# Design review: a minibinder against a mycobacterial LGFP repeat-containing protein

The target is an LGFP repeat-containing protein from an unclassified Mycobacterium.

Target sequence: MSSSAAAAPSTSAESAAPSSTQIAGANGTEYTVEGPILAKYDSLSEKARADLGKPTGNEQKNPDGGVFQQFDGGVIVHKTESYVVWGKIRDKWNELGGSQGKLGYPTSDEVDTPDGGKKSTFEHGTITWKPGDEQATVVEQ

Starting binder sequence: QQQQPGQPSSRQRRLRRIRRRIRRIIRRILRILQRIKKRLERMMAGMPAPDKAPFRQIISDIINIQNNLYVILKQLA

The two are predicted to dock like this:
């Protein structure tokens, strides 16, 4: 078991103690990953963490109590539960104002669709993406 | 000042116009930031992976600014 205040922890290491850690971004800048976002990050498979990559900024807090943190390959978002929004779906969601935009917070992790694509569900709609699409598709509810 | 029943006062009308103008300015800023972000993303597409990191940080900062502007729009609605 290890915990280090001065160095990024191994992504494969599990610590019983901290609910906050420092993780170096790709540019070497240390970012704090903590609380429910760290818990979600640690719950990811090794492949999913590799796909998510490194943080690109610190956690942001919204007045409504929701929080998010951007990573290379997606965003971890928490309000009541934690979810990841990935890739081009994350890009489209951010374009629409993210949690503060018309779709609101994610309500699930990404799922596969029967046509080989991906879907994420939000409070007020869904975003889907298929291989070959340049942009993801939004359906408002 | 003269006040009609069911009509907003002169000061209230002025404040409503000011808020509408501020919201329009914020929406313009949001559009500009979106264009900058998309241009950065296009530039990154041609870069080796190690060179992308500073641009991802800039894009992350832009997203944070946009989030805060959306919060302000809600407060001014």
């Amino acid at each position: 078991m290890s915990s280090s205040a001065a160095a990024a922890p191994s992504t494969s290491a599990e610590s019983a103690a901290p609910s906050s850690t420092q993780i170096a971004g790709a540019n070497g800048t240390e970012y704090t990953v903590e609380g429910p976002i760290l818990a979600k990050y640690d719950s990811l498979s090794e492949k999913a963490r590799a796909d998510l990559g490194k943080p690109t900024g610190n956690e942001q807090k919204n007045p409504d109590g929701g929080v998010f943190q951007q990573f290379d390959g997606g965003v971890i978002v928490h309000k009541t539960e934690s979810y990841v929004v990935w890739g081009k779906i994350r890009d489209k969601w951010n374009e629409l104002g993210g949690s503060q935009g018309k779709l609101g917070y994610p309500t699930s992790d990404e799922v596969d669709t029967p046509d080989g694509g991906k879907k994420s569900t939000f409070e007020h709609g869904t975003i889907t993406w298929k291989p070959g699409d340049e942009q993801a598709t939004v359906v408002e509810q | 000042q003269q006040q009609q029943p069911g009509q907003p006062s002169s000061r209230q009308r002025r404040l409503r116009r000011i808020r509408r103008r501020i919201r329009r300015i914020i929406r313009r800023i949001l559009r500009i930031l979106q264009r900058i972000k998309k241009r950065l993303e296009r530039m990154m597409a041609g870069m080796p992976a190690p060179d992308k990191a500073p641009f991802r940080q800039i894009i992350s900062d832009i997203i944070n600014i946009q989030n805060n502007l959306y919060v302000i729009l809600k407060q001014l609605a």

All structures and effects on binding described here are computed, so they are plausible estimates rather than measurements.

## Asn67→His and Lys74→Ala

The starting binder is the first incumbent, and mutating its second helix with Asn67→His and Lys74→Ala makes predicted affinity far lower. In the incumbent, Asn67 hydrogen-bonds to target Asn62 and rests against target Phe68, while Lys74 lies along target Gln100 and hydrogen-bonds to it. The candidate cannot be placed reliably on the target. Losing these polar contacts is a plausible cause, but either mutation could be responsible.

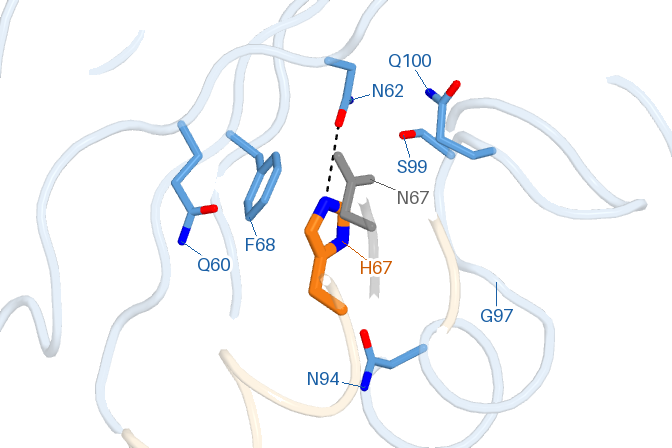
Binder Asn67→His, with the old side chain in gray, the new one in orange, and target residues including Asn62, Phe68 and Ser99 in blue. These views use one predicted model apiece and draw its polar contacts as dashes; the text counts only contacts that most of the models share.

## Arg56→Gln, Gln57→Asn and Tyr70→Leu

The combination of Arg56→Gln, Gln57→Asn and Tyr70→Leu is computed to be strongly unfavorable. It removes the charge behind a salt bridge to target Asp72, shortens the side chain that hydrogen-bonds to target Asn27, and takes away the ring covering target Gly97. No trustworthy complex emerges, perhaps because three points along the helix are disturbed at once.

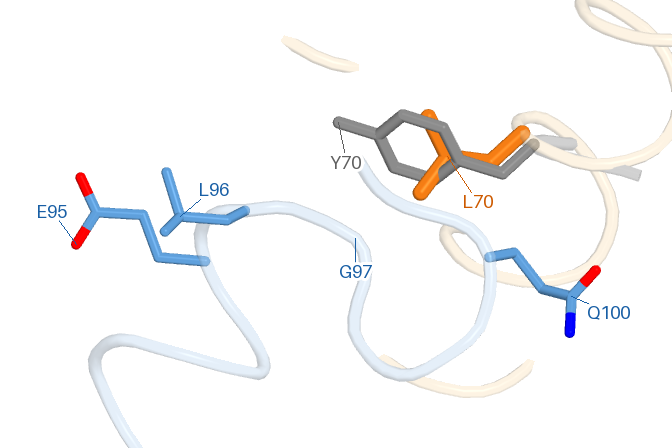
Binder Tyr70→Leu, overlaid on the incumbent's pose, near target Glu95, Leu96, Gly97 and Gln100.

## Arg56→Leu and Tyr70→Asn

With Arg56→Leu and Tyr70→Asn, predicted affinity is again far lower, and the binding mode is uncertain. Leucine cannot pair with the charge of target Asp72, and asparagine offers much less surface to target Gly97. Glycine leaves the backbone exposed, which often suits a flat ring, although this candidate cannot separate the value of the ring from that of the charge.

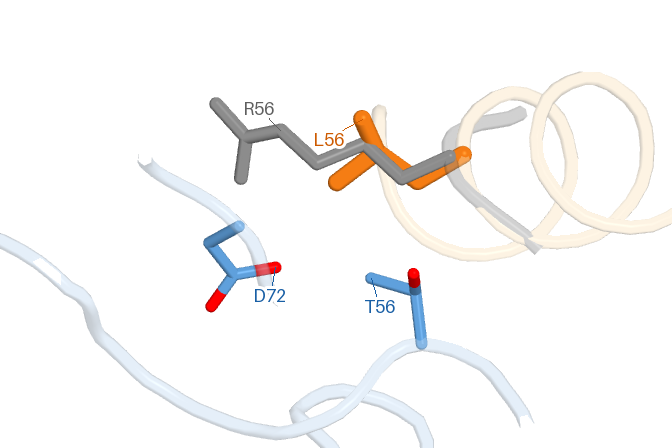
Binder Arg56→Leu, overlaid on the incumbent's pose, beside target Thr56 and Asp72.

## Ser60→Val and Asn64→Leu

Ser60→Val together with Asn64→Leu is computed to be highly unfavorable. The incumbent's Ser60 hydrogen-bonds to the backbone of target Thr56, and its Asn64 leans on target Gln60. The candidate has no dependable pose to inspect, but hydrophobic side chains here would presumably cover polar groups without giving them hydrogen-bond partners.

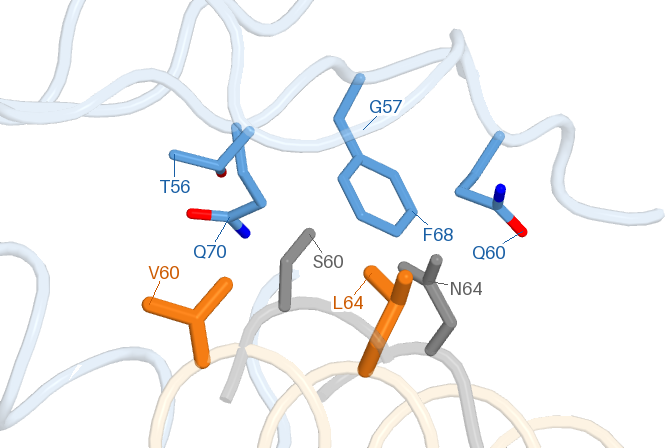
Binder Ser60→Val and Asn64→Leu, with target Thr56, Gln60, Phe68 and Gln70.

## Met43→Arg and Asn64→Gly

Predicted affinity is higher with Met43→Arg and Asn64→Gly, and this candidate becomes the incumbent. Binder position 43, in the first helix, makes no lasting contact before or after. At position 64, side-chain packing against target Gln60 gives way to a hydrogen bond from the binder's backbone. Binder Asn68 also gains a bond to that glutamine, while binder Lys74 stops packing against target Gln100. Glycine may let target Gln60 approach the helix, though a contribution from the arginine cannot be excluded.

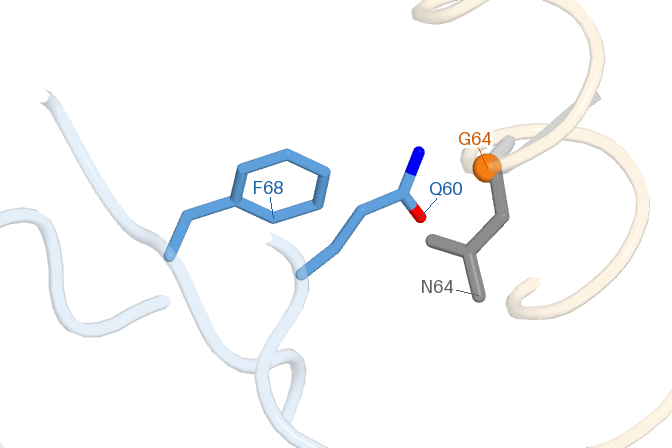
Binder Asn64→Gly beside target Gln60 and Phe68.

## Arg19→Lys and Gln57→Leu

Adding Arg19→Lys and Gln57→Leu lowers predicted affinity, so neither is kept. Binder position 19 has no consistent partner in either form. Binder Gln57 hydrogen-bonds to target Asn27 and Tyr31, whereas leucine only packs against target Asn27 and Thr56. Nearby, binder Ala53 leaves target Ala26 and Asn27, and binder Arg56 loses its salt bridge, suggesting that this end of the helix loosens.

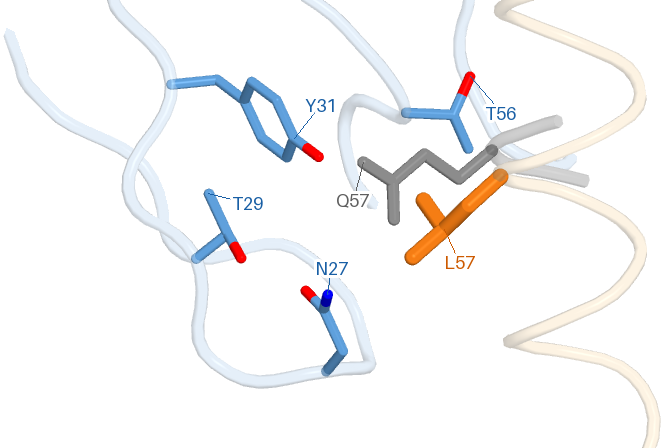
Binder Gln57→Leu among target Asn27, Thr29, Tyr31 and Thr56.

## Ile59→Val, Gly64→Asn and Tyr70→His

The candidate carrying Ile59→Val, Gly64→Asn and Tyr70→His has far lower predicted affinity. Restoring asparagine brings back packing on target Gln60, but the hydrogen bonds to it from binder positions 64 and 68 disappear. Histidine keeps the tyrosine's contact with target Gly97 and loses the one with target Gln100. Neither residue at binder position 59 steadily touches the target. A new bond from binder Gln57 to the backbone of target Thr56 apparently does not compensate.

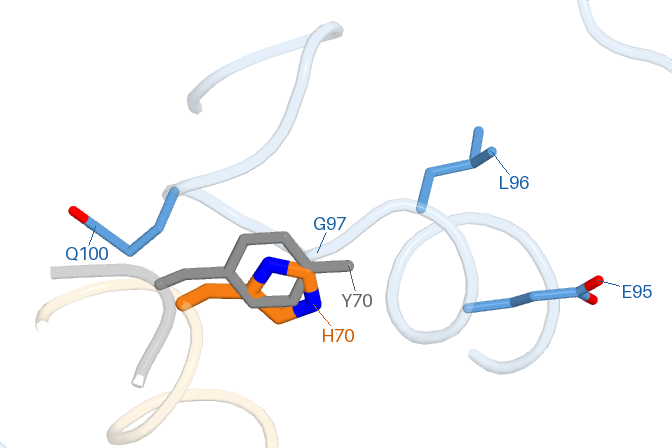
Binder Tyr70→His with target Glu95, Leu96, Gly97 and Gln100.

## Glu41→Gln, Ile63→Tyr and Tyr70→His

Glu41→Gln, Ile63→Tyr and Tyr70→His leave predicted affinity about unchanged, and the incumbent stays. Glutamine removes a negative charge close to target Asp91. Binder Tyr63 keeps the isoleucine's contacts with target Gln70 and Asn94 and extends to target Arg90 and Asp91, hydrogen-bonding to the latter. Binder His70 bonds to the backbone of target Leu96 and nestles against the adjoining loop. Target Glu95 gains a hydrogen bond from binder Gln34 but loses its salt bridge to binder Lys38. Gains and losses may cancel, since the added contacts bring no net benefit.

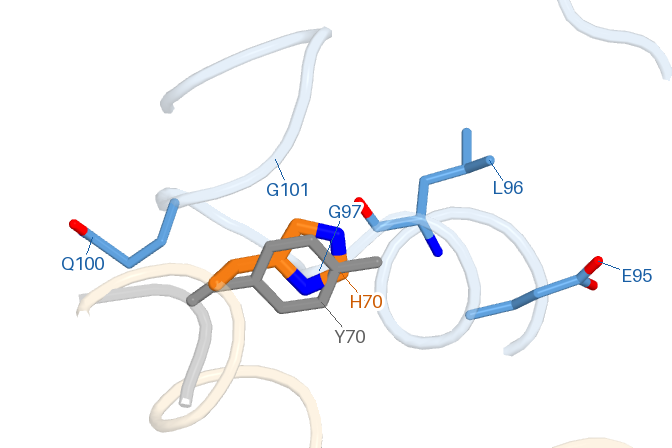
Binder Tyr70→His with target Leu96, Gly97, Gln100 and Gly101.

## Arg56→Tyr and Ser60→Asn

The pair Arg56→Tyr and Ser60→Asn is computed to be very unfavorable. Tyrosine settles against target Thr56, giving up the salt bridge to target Asp72. Asparagine still touches target Thr56 and Gln70 but lacks the serine's bond to the target backbone. Hydrogen bonds from binder Gln57 to target Asn27 and from binder Gly64 to target Gln60 also vanish, so the new side chains may shift the helix.

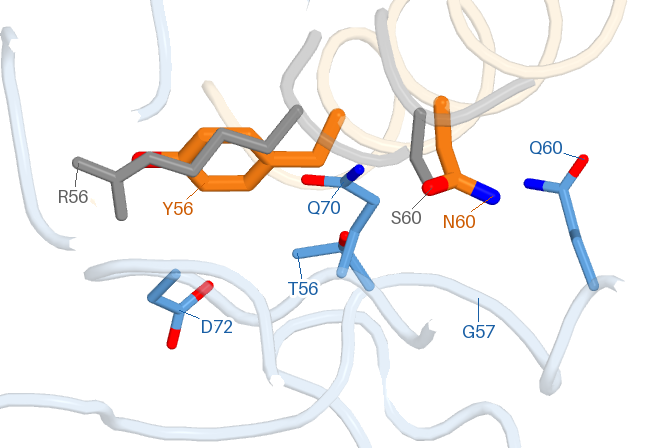
Binder Ser60→Asn and Arg56→Tyr, with target Thr56, Gln60, Gln70 and Asp72.

## Lys38→Arg and Asn67→Gln

Predicted affinity is much lower after Lys38→Arg and Asn67→Gln. Arginine does not maintain the lysine's salt bridge to target Glu95. Glutamine stays on target Phe68 but hydrogen-bonds to target Asn94 instead of Asn62, and the binder also loses bonds to target Asn27 and Gln60. Both mutations preserve chemical character, which suggests that side-chain length or shape matters in at least one of these positions.

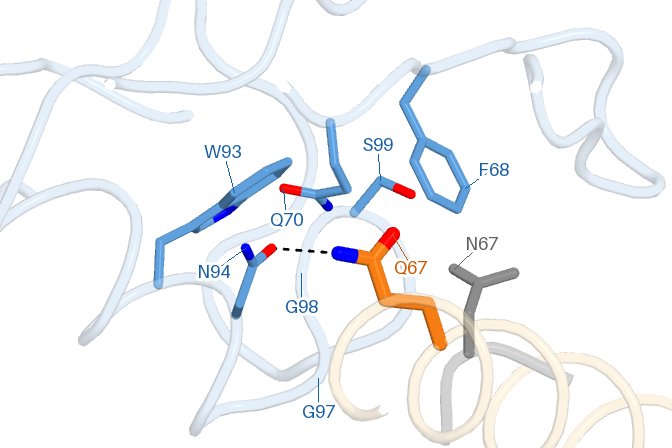
Binder Asn67→Gln near target Phe68, Trp93, Asn94 and Ser99.

## Lys38→Tyr, Ala53→Lys and Gln57→Asn

Together, Lys38→Tyr, Ala53→Lys and Gln57→Asn are computed to be strongly unfavorable, with no convincing placement on the target. The mutations remove the charge paired with target Glu95, put a long side chain where alanine fits against target Ala26 and Asn27, and shorten the amide that reaches target Asn27 and Tyr31. Any of these could contribute.

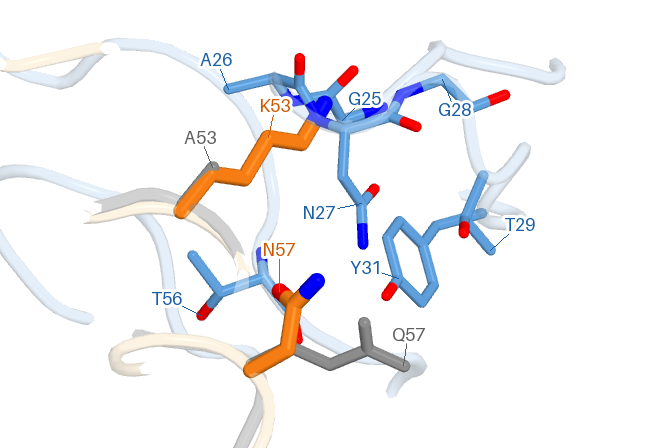
Binder Gln57→Asn and Ala53→Lys, superimposed on the incumbent's pose, with target Ala26, Asn27, Tyr31 and Thr56.

## Gln34→Asp and Ile63→Pro

Gln34→Asp with Ile63→Pro gives lower predicted affinity. Aspartate still touches target Glu95 but brings a like charge next to it. Proline retains contact with target Gln70 and Asn94, yet it lacks the backbone hydrogen that a regular helix needs. Binder Ala53 loses its packing and Arg56 its salt bridge, while binder Tyr70 and Lys74 gain contacts, a pattern consistent with a bent or tilted helix.

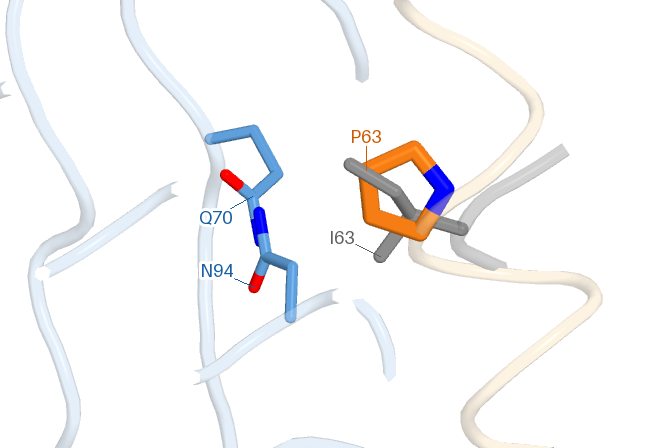
Binder Ile63→Pro beside target Gln70 and Asn94.

## Lys38→Tyr and Tyr70→Phe

For Lys38→Tyr and Tyr70→Phe, predicted affinity is far lower than the incumbent's. The salt bridge to target Glu95 is lost, and binder Tyr38 finds no stable partner. Phenylalanine lies on target Leu96 and Gly97 rather than Gly97 and Gln100, while binder Lys74 picks up contact with that glutamine. The missing charge, the missing hydroxyl or both may account for the drop.

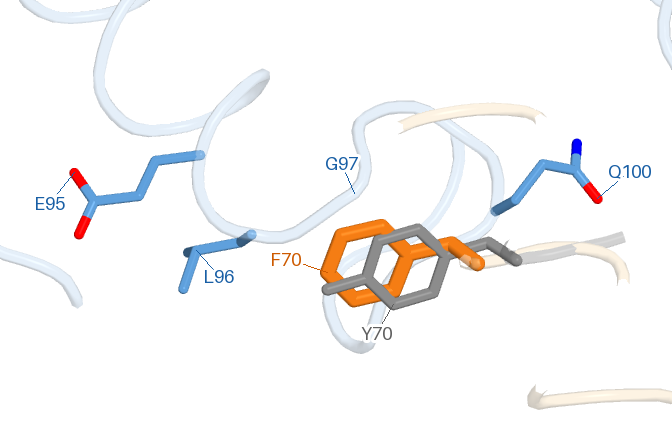
Binder Tyr70→Phe with target Glu95, Leu96, Gly97 and Gln100.

## Glu41→Gln, Ile63→Tyr and Gly64→Asn

The set Glu41→Gln, Ile63→Tyr and Gly64→Asn is computed to be favorable, and all three pass into the new incumbent. Target Asp91, formerly beside a like charge, now accepts hydrogen bonds from binder Gln41 and Tyr63, and the tyrosine also reaches target Arg90. Binder Asn64 rests on target Gln60 and bonds to target Gln70. Further bonds join binder Gln66 to target Asn94, and binder Gln57 and Tyr70 to the target backbone. The salt bridges to target Glu95 and Asp72 are lost, so neither appears essential.

The mutations at 41 and 63 make no net difference in the earlier candidate with Gly64 and His70, and Gly64→Asn also appears in a candidate with far lower predicted affinity. The benefit therefore seems to depend on the combination.

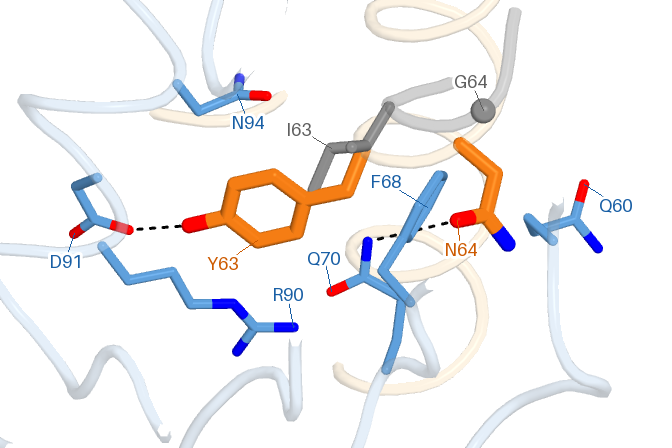
Binder Ile63→Tyr and Gly64→Asn, with target Gln60, Gln70, Arg90, Asp91 and Asn94.

## Gln34→His and Tyr70→Ser

On this incumbent, Gln34→His and Tyr70→Ser lower predicted affinity. Histidine adds a hydrogen bond to target Glu95, and binder Lys37 forms a salt bridge with target Asp91. Serine still touches target Gly97 and Gln100 but does not make the tyrosine's bonds to the backbone of target Asn94 and Glu95. Binder Gln66 also loses its hydrogen bond. The small side chain at 70 may fill this site too poorly.

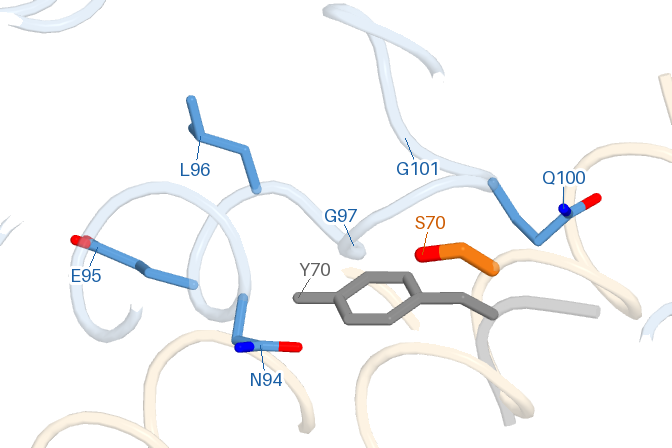
Binder Tyr70→Ser near target Asn94, Glu95, Gly97 and Gln100.

## Lys38→Pro, Asn64→Phe and Tyr70→Phe

Combining Lys38→Pro, Asn64→Phe and Tyr70→Phe is computed to be highly unfavorable. Binder Phe64 touches target Gln60 but cannot bond to target Gln70, and binder Phe70 lacks the hydroxyl to bond to the target backbone. Binder Lys38 only grazes target Glu95 by now, so any cost of proline more likely comes from disturbing the first helix. The salt bridge from binder Arg56 to target Asp72 returns without rescuing the candidate.

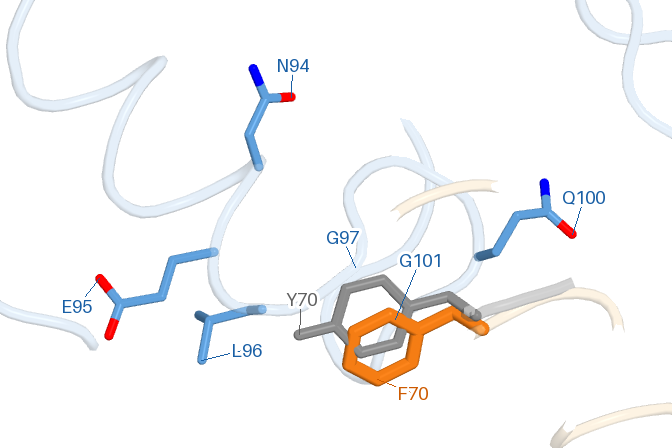
Binder Tyr70→Phe among target Asn94, Glu95, Leu96, Gly97 and Gln100.

## Gln57→Leu and Tyr70→His

With Gln57→Leu and Tyr70→His, predicted affinity is higher, and the candidate takes over as incumbent. Leucine trades the glutamine's hydrogen bonds for packing against target Asn27 and Thr56. Histidine gives up the tyrosine's backbone bonds but covers target Gly101 as well as Gly97 and Gln100. Target Asp91 gains a salt bridge from binder Lys37 and packing from binder Tyr63, and target Glu95 gains a bond from binder Gln34, although binder Gln66 loses its bond to target Asn94.

Both mutations appear earlier in candidates with lower predicted affinity. They may fit better once binder Gln41, Tyr63 and Asn64 are all present, but the accompanying mutations differ too, so this remains an inference.

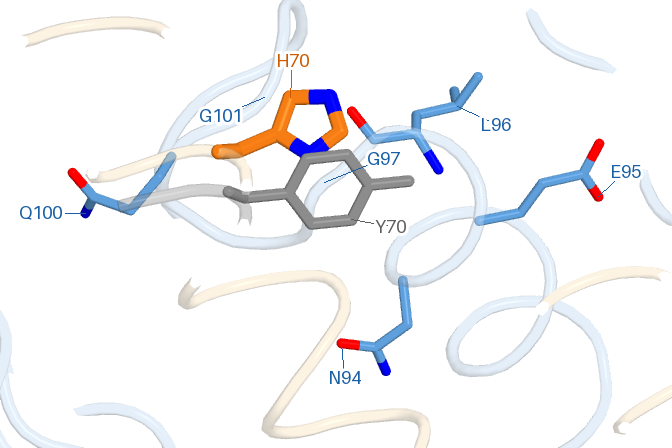
Binder Tyr70→His near target Asn94, Glu95, Gly97, Gln100 and Gly101.

## Lys37→Arg and Asn67→Arg

Lys37→Arg and Asn67→Arg make predicted affinity far lower, and neither is adopted. In the incumbent, Lys37 pairs with target Asp91, while Asn67 sits on target Phe68 and hydrogen-bonds to target Asn62 and Ser99, including the serine's backbone. The candidate yields no reliable complex. Arginine is probably too long for the asparagine's niche, though the mutation at 37 is not tested separately.

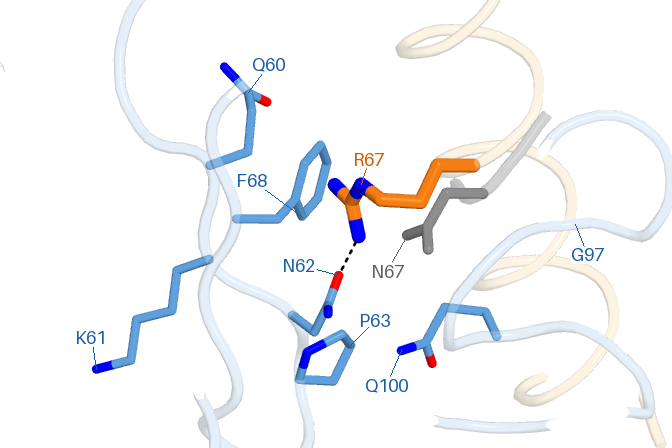
Binder Asn67→Arg with target Gln60, Asn62, Pro63, Phe68 and Gln100.

## The final design and what the target wants

The best design carries Glu41→Gln, Met43→Arg, Gln57→Leu, Ile63→Tyr and Tyr70→His, with position 64 back at its original asparagine. Its predicted affinity is far higher than the starting binder's, and its interface is modelled with confidence.

Final binder sequence: QQQQPGQPSSRQRRLRRIRRRIRRIIRRILRILQRIKKRLQRRMAGMPAPDKAPFRLIISDIYNIQNNLHVILKQLA

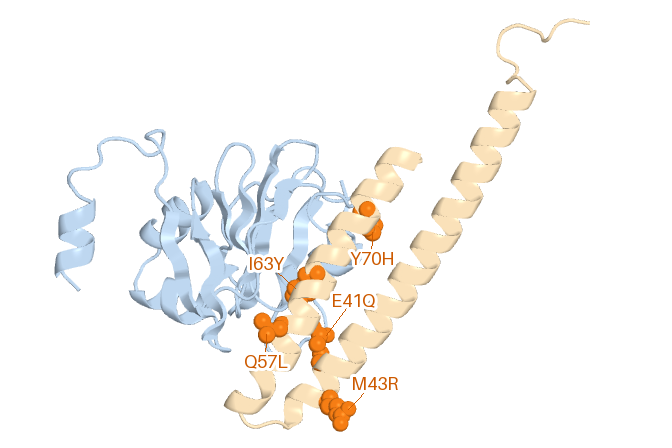
The whole final complex, with the target in pale blue, the binder in pale orange, and side chains that differ from the start as orange spheres.

The predictions favor a largely polar interface carried by the binder's second helix, although every candidate changes several residues and single-position preferences are therefore inferred. Compact hydrogen-bonding side chains suit its middle: Ser60 against target Thr56, Asn64 against target Gln60 and Gln70, and Asn67 among target Asn62, Phe68 and Ser99. Glycine also serves at binder position 64 when position 63 is isoleucine.

Rings with a polar group are favored at two sites, binder Tyr63 reaching target Asp91 and binder His70 or Tyr70 lying on the target loop around Gly97. Toward the ends of the helix, binder Arg56 meets target Asp72, leucine or glutamine at 57 meets target Asn27 depending on context, and binder Val71 and Lys74 cover target Gln100. From the first helix, the predictions favor amides at 34 and 41 and lysines at 37 and 38, facing the target's acidic Asp91 and Glu95.

The same predictions argue against negative charge near that acidic pair, proline within either helix, large hydrophobic residues at binder position 64, and phenylalanine or non-aromatic residues at binder position 70. Every candidate that replaces binder Lys38, Arg56, Ser60 or Asn67 has far lower predicted affinity, so these are the residues to change most cautiously.